Student: The target is the bacterial outer membrane protein assembly complex subunit YfiO.

Target sequence: MTVRCKGSFGVDRSDRDPQHARAAFSDFSKLVRGYPNSQYTTDATKRLVFLKDRLAKYEYSVAEYYTERGAWVAVVNRVEGMLRDYPDTQATRDALPLMENAIPSDADECAS

Starting minibinder sequence: QNLLNSKNLSSEERREYLLDLVREAKEIAEEQLEAAKGDDEEARRFRAAVRAALESFDKAEEELLQ

Predicted starting complex, target first:
């Protein structure tokens, strides 16, 4: 007699997730990092570090928005994306406590 | 928005912030395309990958402007 528990409460009613932007930044970053032409990619790499830092701050602001709403699955999804795409930014390090707060408190009722 | 202080950004402010980032990334990609002018297979693959990234950034920009 197990109650189905999703933990995805209130996640997707707001603005569209900018998936195209996330994918584009990820693919472009991999591209720049993967080519050995360092004369031109050195400048692009420096600018991408600043862009990644700012993009991680964007994701942090989204994770905070979901934290305030108690949308814990959305928080985890965003922070996991930050860990995957921007692992070496300060905003990602700052987001880790949000993920700890998102340990499923709604899962108390879920029998596994 | 030059400087993101992360508290209480509206959805609109977050969208504008991300749009600025996309536009800067497009600028970088265009510079990379101009820099990689060889005829060898590596340069061709790099340019093709950069063009694909530019198309993705164009879609991202369109999405954010809606």
């Amino acid at each position: 007699m197990t109650v189905r528990c999703k933990g995805s409460f209130g996640v997707d009613r707001s603005d569209r997730d900018p998936q195209h932007a996330r994918a584009a930044f990820s693919d472009f970053s991999k591209l720049v990092r993967g080519y050995p032409n360092s004369q031109y990619t050195t400048d692009a790499t420096k600018r991408l570090v600043f862009l990644k830092d700012r993009l991680a701050k964007y994701e942090y602001s989204v994770a905070e928005y979901y934290t305030e709403r108690g949308a814990w699955v959305a928080v985890v999804n965003r922070v996991e994306g930050m860990l995957r795409d921007y692992p070496d930014t300060q905003a990602t390090r700052d987001a880790l406590p949000l993920m700890e707060n998102a340990i499923p408190s709604d899962a108390d009722e879920c029998a596994s | 928005q030059n400087l993101l202080n992360s508290k209480n950004l509206s959805s609109e402010e977050r969208r504008e912030y991300l749009l600025d980032l996309v536009r800067e990334a497009k600028e970088i990609a265009e510079e990379q395309l101009e820099a990689a002018k060889g005829d060898d297979e590596e340069a061709r693959r790099f340019r093709a990958a950069v063009r694909a990234a530019l198309e993705s950034f164009d879609k991202a920009e369109e999405e954010l402007l809606q």

All structures and outcomes here are predicted, not measured, so real binding may differ.

What does the first step, A29F, do?

Tutor: Computed binding stays about the same. Ala29, in the binder's first helix, rests against target Phe28. Phenylalanine keeps that contact and also reaches target Leu31 and Leu48, but binder Ile28 loses touch with target Phe28 and Ala44. The gains and losses may cancel. The starting design remains the parent, the best design so far, on which the next substitution is made.

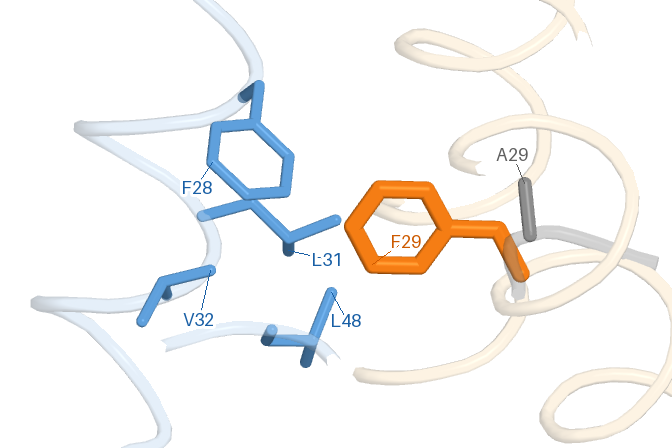
A29F, with the old side chain in gray, the new one in orange, and target Phe28, Leu31, Val32 and Leu48 in blue. Only one of the repeated predictions is pictured each time, with dashes for its possible hydrogen bonds; only those that persist from model to model count as bonds in the text.

Student: What about E31Q?

Tutor: There is little change in computed binding, so the parent stays. Binder Glu31, in the first helix, forms a salt bridge with target Arg47 but lies near the like charge of target Asp43. Neutral glutamine removes that repulsion and replaces the salt bridge with a hydrogen bond, apparently an even trade.

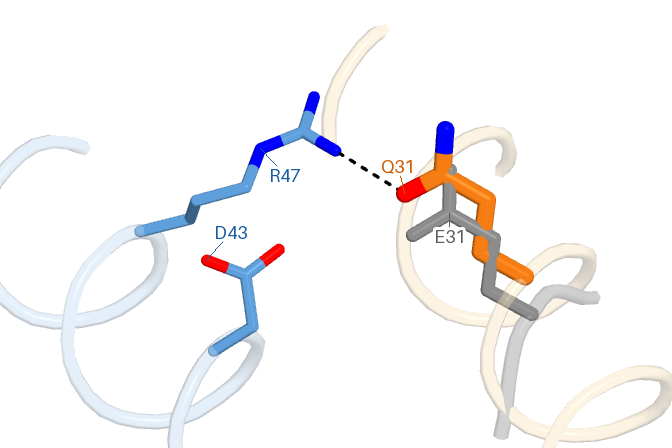
E31Q beside target Asp43 and Arg47.

Student: How does I28K fare?

Tutor: Computed binding goes down. Ile28, in the binder's first helix, nestles among target Phe28, Ala44, Arg47 and Leu51. Lysine touches only Arg47, and binder Gln32 also loses its hydrogen bond to the backbone of target Tyr40. A positive charge probably suits neither this largely hydrophobic patch nor the arginine beside it.

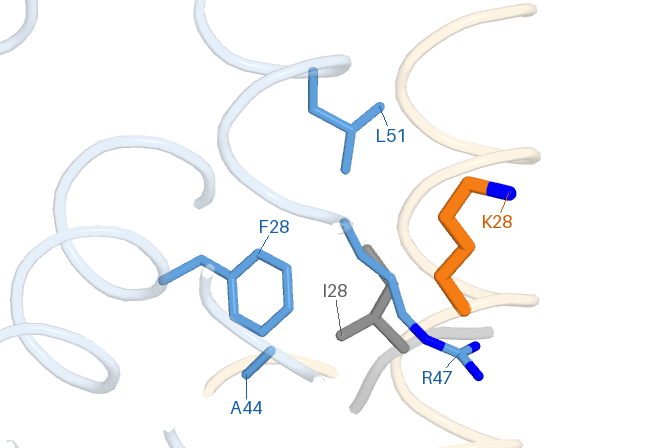
I28K with target Phe28, Ala44, Arg47 and Leu51.

Student: And A43D?

Tutor: Computed binding goes up. Ala43, in the binder's second helix, has no lasting contact with the target, whereas aspartate hydrogen-bonds to target Tyr35. A carboxylate is a good acceptor for a tyrosine hydroxyl, which may outweigh the contacts lost between binder Glu42 and target Tyr35 and between binder Ser56 and target Ala24. The A43D design becomes the parent.

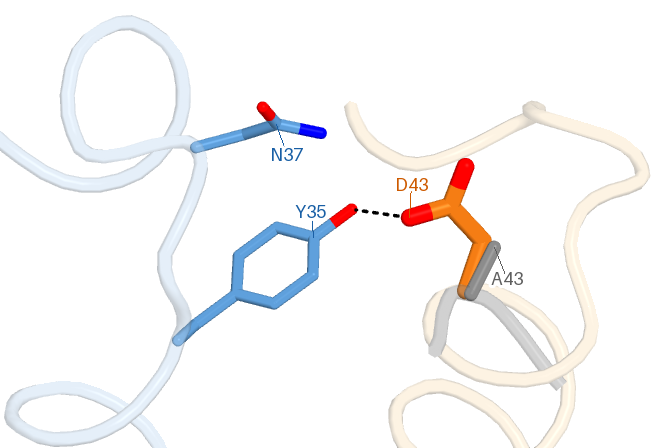
A43D near target Tyr35 and Asn37.

Student: What happens with Y17F?

Tutor: This step takes computed binding down. Binder Tyr17, in the first helix, lies against target Arg54 and Tyr58 and hydrogen-bonds to the backbone of that arginine. Phenylalanine preserves the packing but has no hydroxyl to make the bond. That is the likely cost, and a new salt bridge between binder Lys7 and target Glu68 does not make up for it.

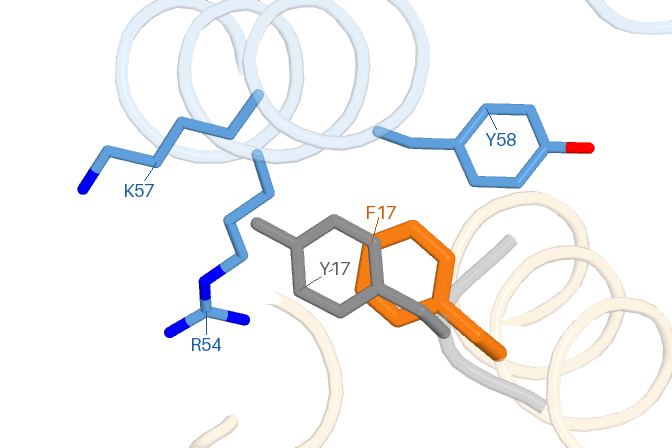
Y17F with target Arg54, Lys57 and Tyr58.

Student: What does L21Y do?

Tutor: Computed binding goes down. Leu21, in the binder's first helix, fits against target Leu51, Arg54 and Leu55. Tyrosine keeps the leucine contacts, trades Arg54 for target Phe25 and hydrogen-bonds to the backbone of target Arg22. The contacts alone don't explain the drop, though the bulky ring may fit less comfortably.

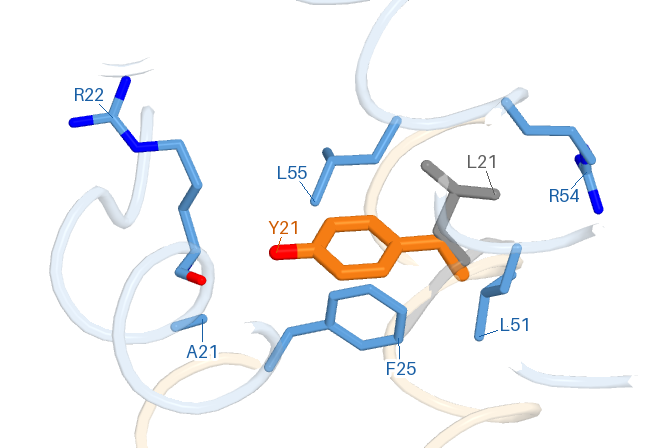
L21Y among target Arg22, Phe25, Leu51, Arg54 and Leu55.

Student: How about A49S?

Tutor: Computed binding goes down sharply. Binder Ala49, in the second helix, touches target Leu31. With serine there, the binder cannot be placed reliably on the target, so there are no new contacts to interpret. One possibility is that a hydroxyl is costly to bury against leucine, whose side chain offers it no hydrogen bond.

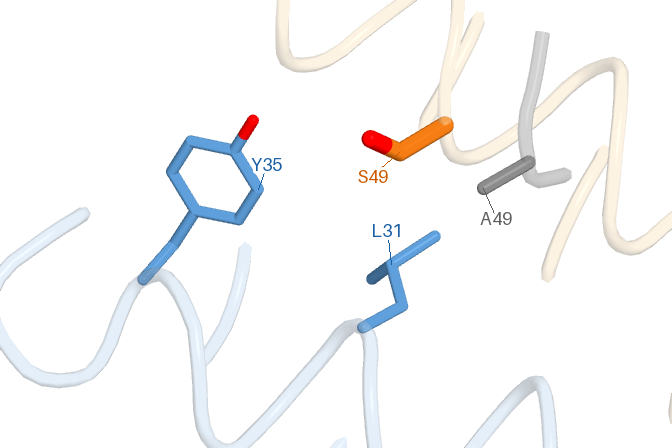
A49S with target Leu31 and Tyr35.

Student: What comes of V50A?

Tutor: It sends computed binding far down. Val50, in the binder's second helix, meets target Phe28, while the shorter alanine only grazes target Leu31. Binder Ala53 also comes away from Phe28, and binder Asp43 loses its hydrogen bond to target Tyr35. New contacts form elsewhere with target Phe25 and Tyr40, but valine's bulk seems needed to seat this helix.

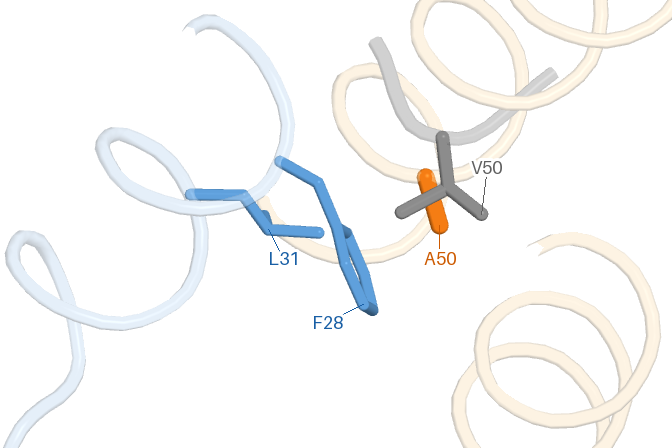
V50A beside target Phe28 and Leu31.

Student: And the substitution Q66D?

Tutor: Computed binding goes down. Gln66, at the binder's C-terminal tip, makes no persistent target contact, and aspartate merely brushes target Arg16. Elsewhere, binder Glu63 gains contact with target His20 and binder Glu42 loses contact with target Pro36. These small changes offer no clear explanation.

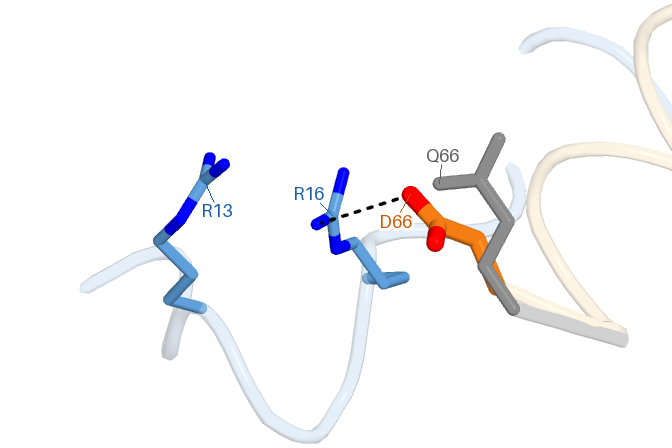
Q66D with target Arg13 and Arg16.

Student: What is the effect of S6N?

Tutor: Here computed binding goes down. Position 6 lies in a binder loop, and neither the parent's serine nor the asparagine holds a steady contact with the target. Binder Arg14 picks up target Val62 while binder Glu42 leaves target Pro36, which does not account for the result.

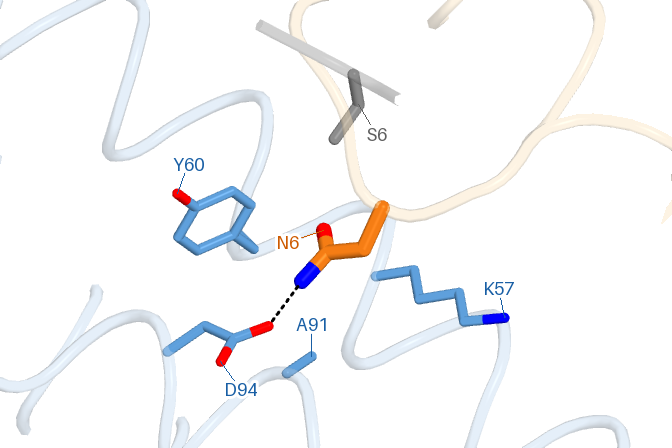
S6N, with the old binder laid onto the new pose, and target Lys57, Tyr60, Ala91 and Asp94.

Student: Where does F46V lead?

Tutor: Computed binding goes down a long way. Phe46, in the binder's second helix, presses against target Leu31 and Tyr35. With valine the binder shifts its pose, and this position meets target Arg54 instead. The first helix also loses contacts with target Ala44, Leu51 and Tyr65, suggesting that the ring helps to position the whole binder.

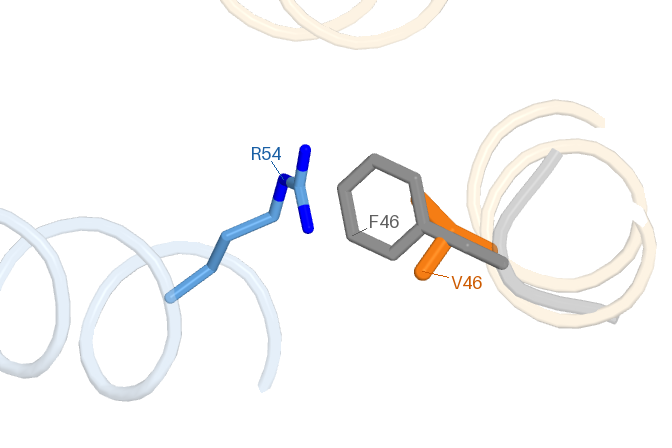
F46V, with the old binder laid onto the new pose, and target Arg54.

Student: What about Y17H?

Tutor: With histidine, computed binding goes down. It still touches target Tyr58 but loses both the packing and the backbone hydrogen bond that binder Tyr17 makes with target Arg54. Binder Lys7 again pairs with target Glu68 without compensating. Taken with Y17F, this suggests that the position needs tyrosine's ring and the reach of its hydroxyl.

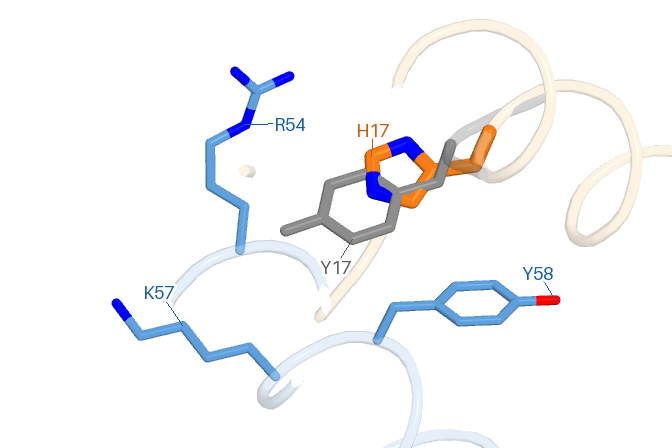
Y17H beside target Arg54, Lys57 and Tyr58.

Student: How does E31D turn out?

Tutor: Computed binding holds roughly level, and the parent is kept. The shorter aspartate retains the salt bridge to target Arg47 and is no longer close to target Asp43. Since neither this nor glutamine helps, that repulsion is probably a minor matter.

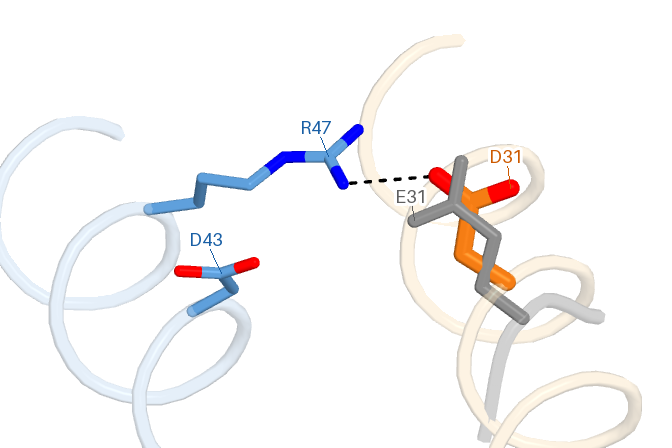
E31D with target Asp43 and Arg47.

Student: And F46W?

Tutor: Computed binding goes down steeply. Where binder Phe46 sits against target Leu31 and Tyr35, tryptophan leaves the complex without any dependable predicted arrangement. Being aromatic is evidently not enough, and the larger ring system may not fit.

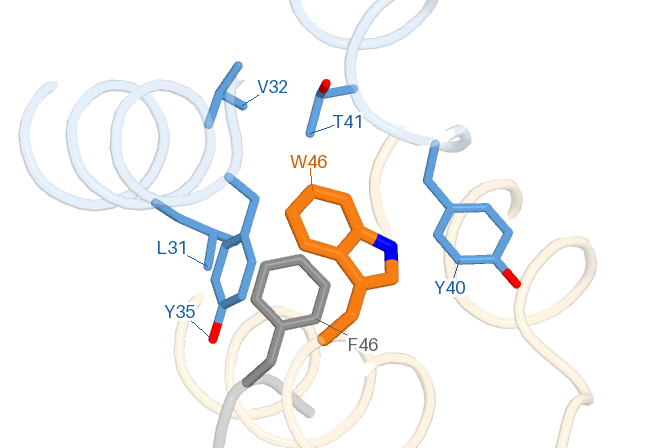
F46W among target Leu31, Val32, Tyr35, Tyr40 and Thr41.

Student: What does F46M give?

Tutor: Again computed binding goes far down. Methionine keeps the contact with target Tyr35 but not with target Leu31, and binder Asp43 loses its hydrogen bond to that tyrosine. Smaller, larger and more flexible hydrophobic side chains all do badly, which points to a need for phenylalanine's particular size and flat shape.

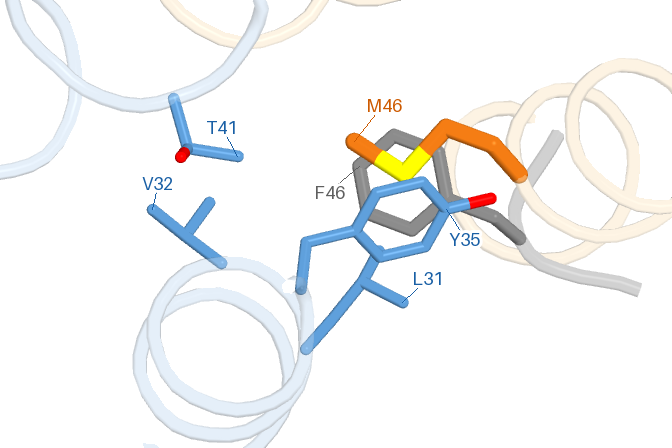
F46M with target Leu31, Val32, Tyr35 and Thr41.

Student: What happens with Q32M?

Tutor: Computed binding goes up. Gln32, in the binder's first helix, hydrogen-bonds to the backbone of target Tyr40 and touches target Thr41 and Ala44. Methionine keeps only Ala44 of these, but reaches target Phe28 and Val32. Binder Val22 and Ala25 also settle against target Phe25, and binder Ala36 against target Tyr40. The added hydrophobic packing seems to outweigh the lost hydrogen bonds, including that of binder Asp43 to target Tyr35. The parent now carries A43D and Q32M.

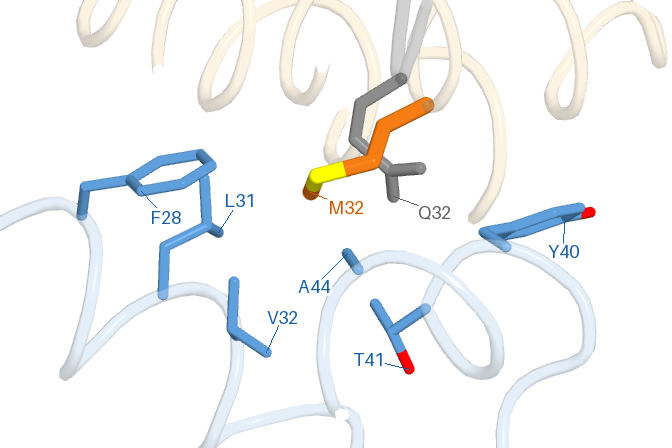
Q32M among target Phe28, Val32, Tyr40, Thr41 and Ala44.

Student: How does E63Q compare?

Tutor: Computed binding hardly moves, so the substitution is not kept. Glu63, late in the binder's second helix, touches target Pro18 and His20 and hydrogen-bonds to the backbone of target Gln19, His20 and Ala21. Glutamine retains only the packing against His20. An acid generally suits the exposed amides at the start of a helix, but here those bonds appear to add little.

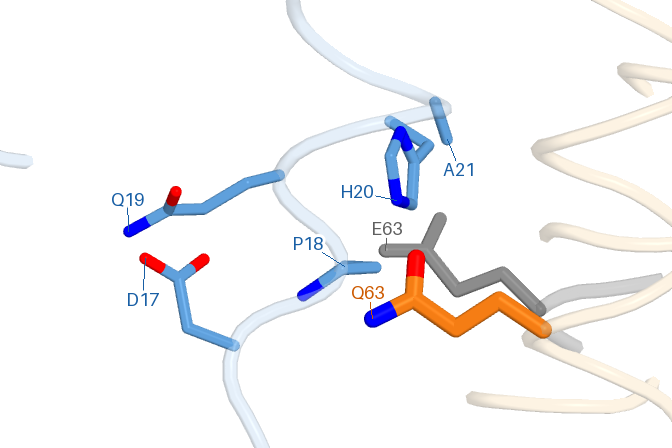
E63Q beside target Pro18, Gln19, His20 and Ala21.

Student: What about F57V?

Tutor: That brings computed binding down sharply. Binder Phe57, in the second helix, spans target Ala24, Phe25 and Phe28, whereas valine reaches only Phe28. Farther off, binder Arg14 loses target Ser61 and Tyr65. Valine is probably too small to cover this aromatic patch, even though binder Ala25 and Ala53 now touch target Phe28.

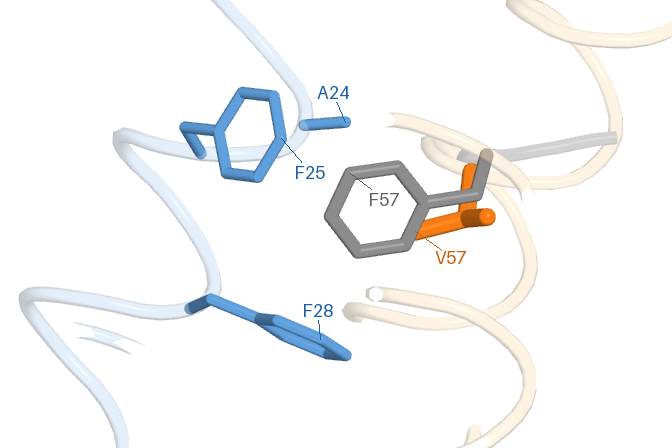
F57V with target Ala24, Phe25 and Phe28.

Student: And L21D?

Tutor: Computed binding is essentially unchanged, and the parent stays. Like binder Leu21 in this parent, aspartate contacts target Phe25, Leu51, Arg54 and Leu55, and it adds a salt bridge to Arg54. Binder Glu24 also gains one with target Arg47. These pairings may offset the cost of placing a charge among hydrophobic residues.

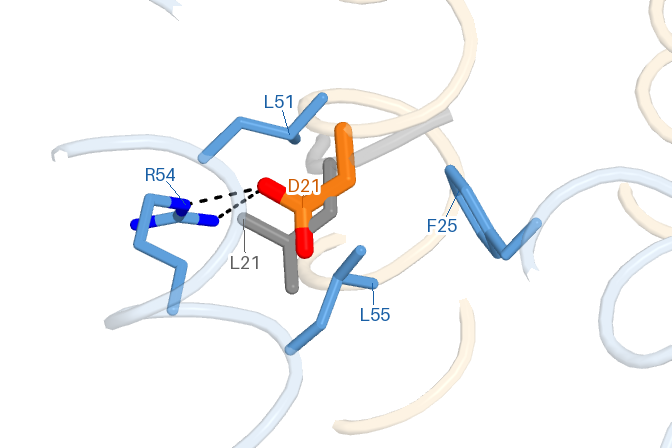
L21D among target Phe25, Leu51, Arg54 and Leu55.

Student: Which design is best overall?

Tutor: The one carrying Q32M and A43D. Its computed binding is far above that of the start, and its interface is predicted with confidence. In it, binder Asp43 hydrogen-bonds to target Tyr40 instead of Tyr35.

Final sequence: QNLLNSKNLSSEERREYLLDLVREAKEIAEEMLEAAKGDDEEDRRFRAAVRAALESFDKAEEELLQ

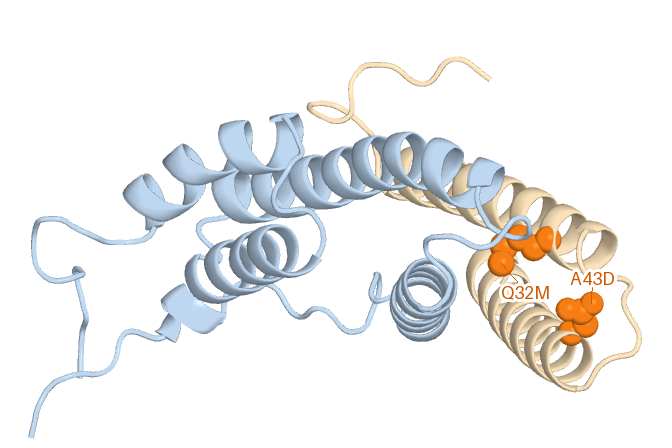
The whole final complex, with the target in pale blue, the binder in pale orange, and the Q32M and A43D side chains as orange spheres.

Student: So what does this target want from a binder?

Tutor: The predictions favor two helices that closely cover the hydrophobic surface around target Phe25, Phe28, Leu31 and Tyr35. On the binder's second helix, that means phenylalanine at 46 and 57, valine at 50 and a small nonpolar alanine at 49, with aspartate at 43 within reach of a target tyrosine. On the first helix, they favor methionine at 32 and isoleucine at 28 against target Phe28 and Ala44, and tyrosine at 17 to bond with the backbone of target Arg54.

There is more freedom at binder position 31, which accepts glutamate, aspartate or glutamine, at 63, which accepts glutamate or glutamine, and at 21, which takes leucine or aspartate better than tyrosine. The predictions argue most strongly against replacing binder Phe46, shrinking Val50 or Phe57, or adding a hydroxyl at 49. They also disfavor lysine at 28 and, for unclear reasons, asparagine at 6 and aspartate at 66.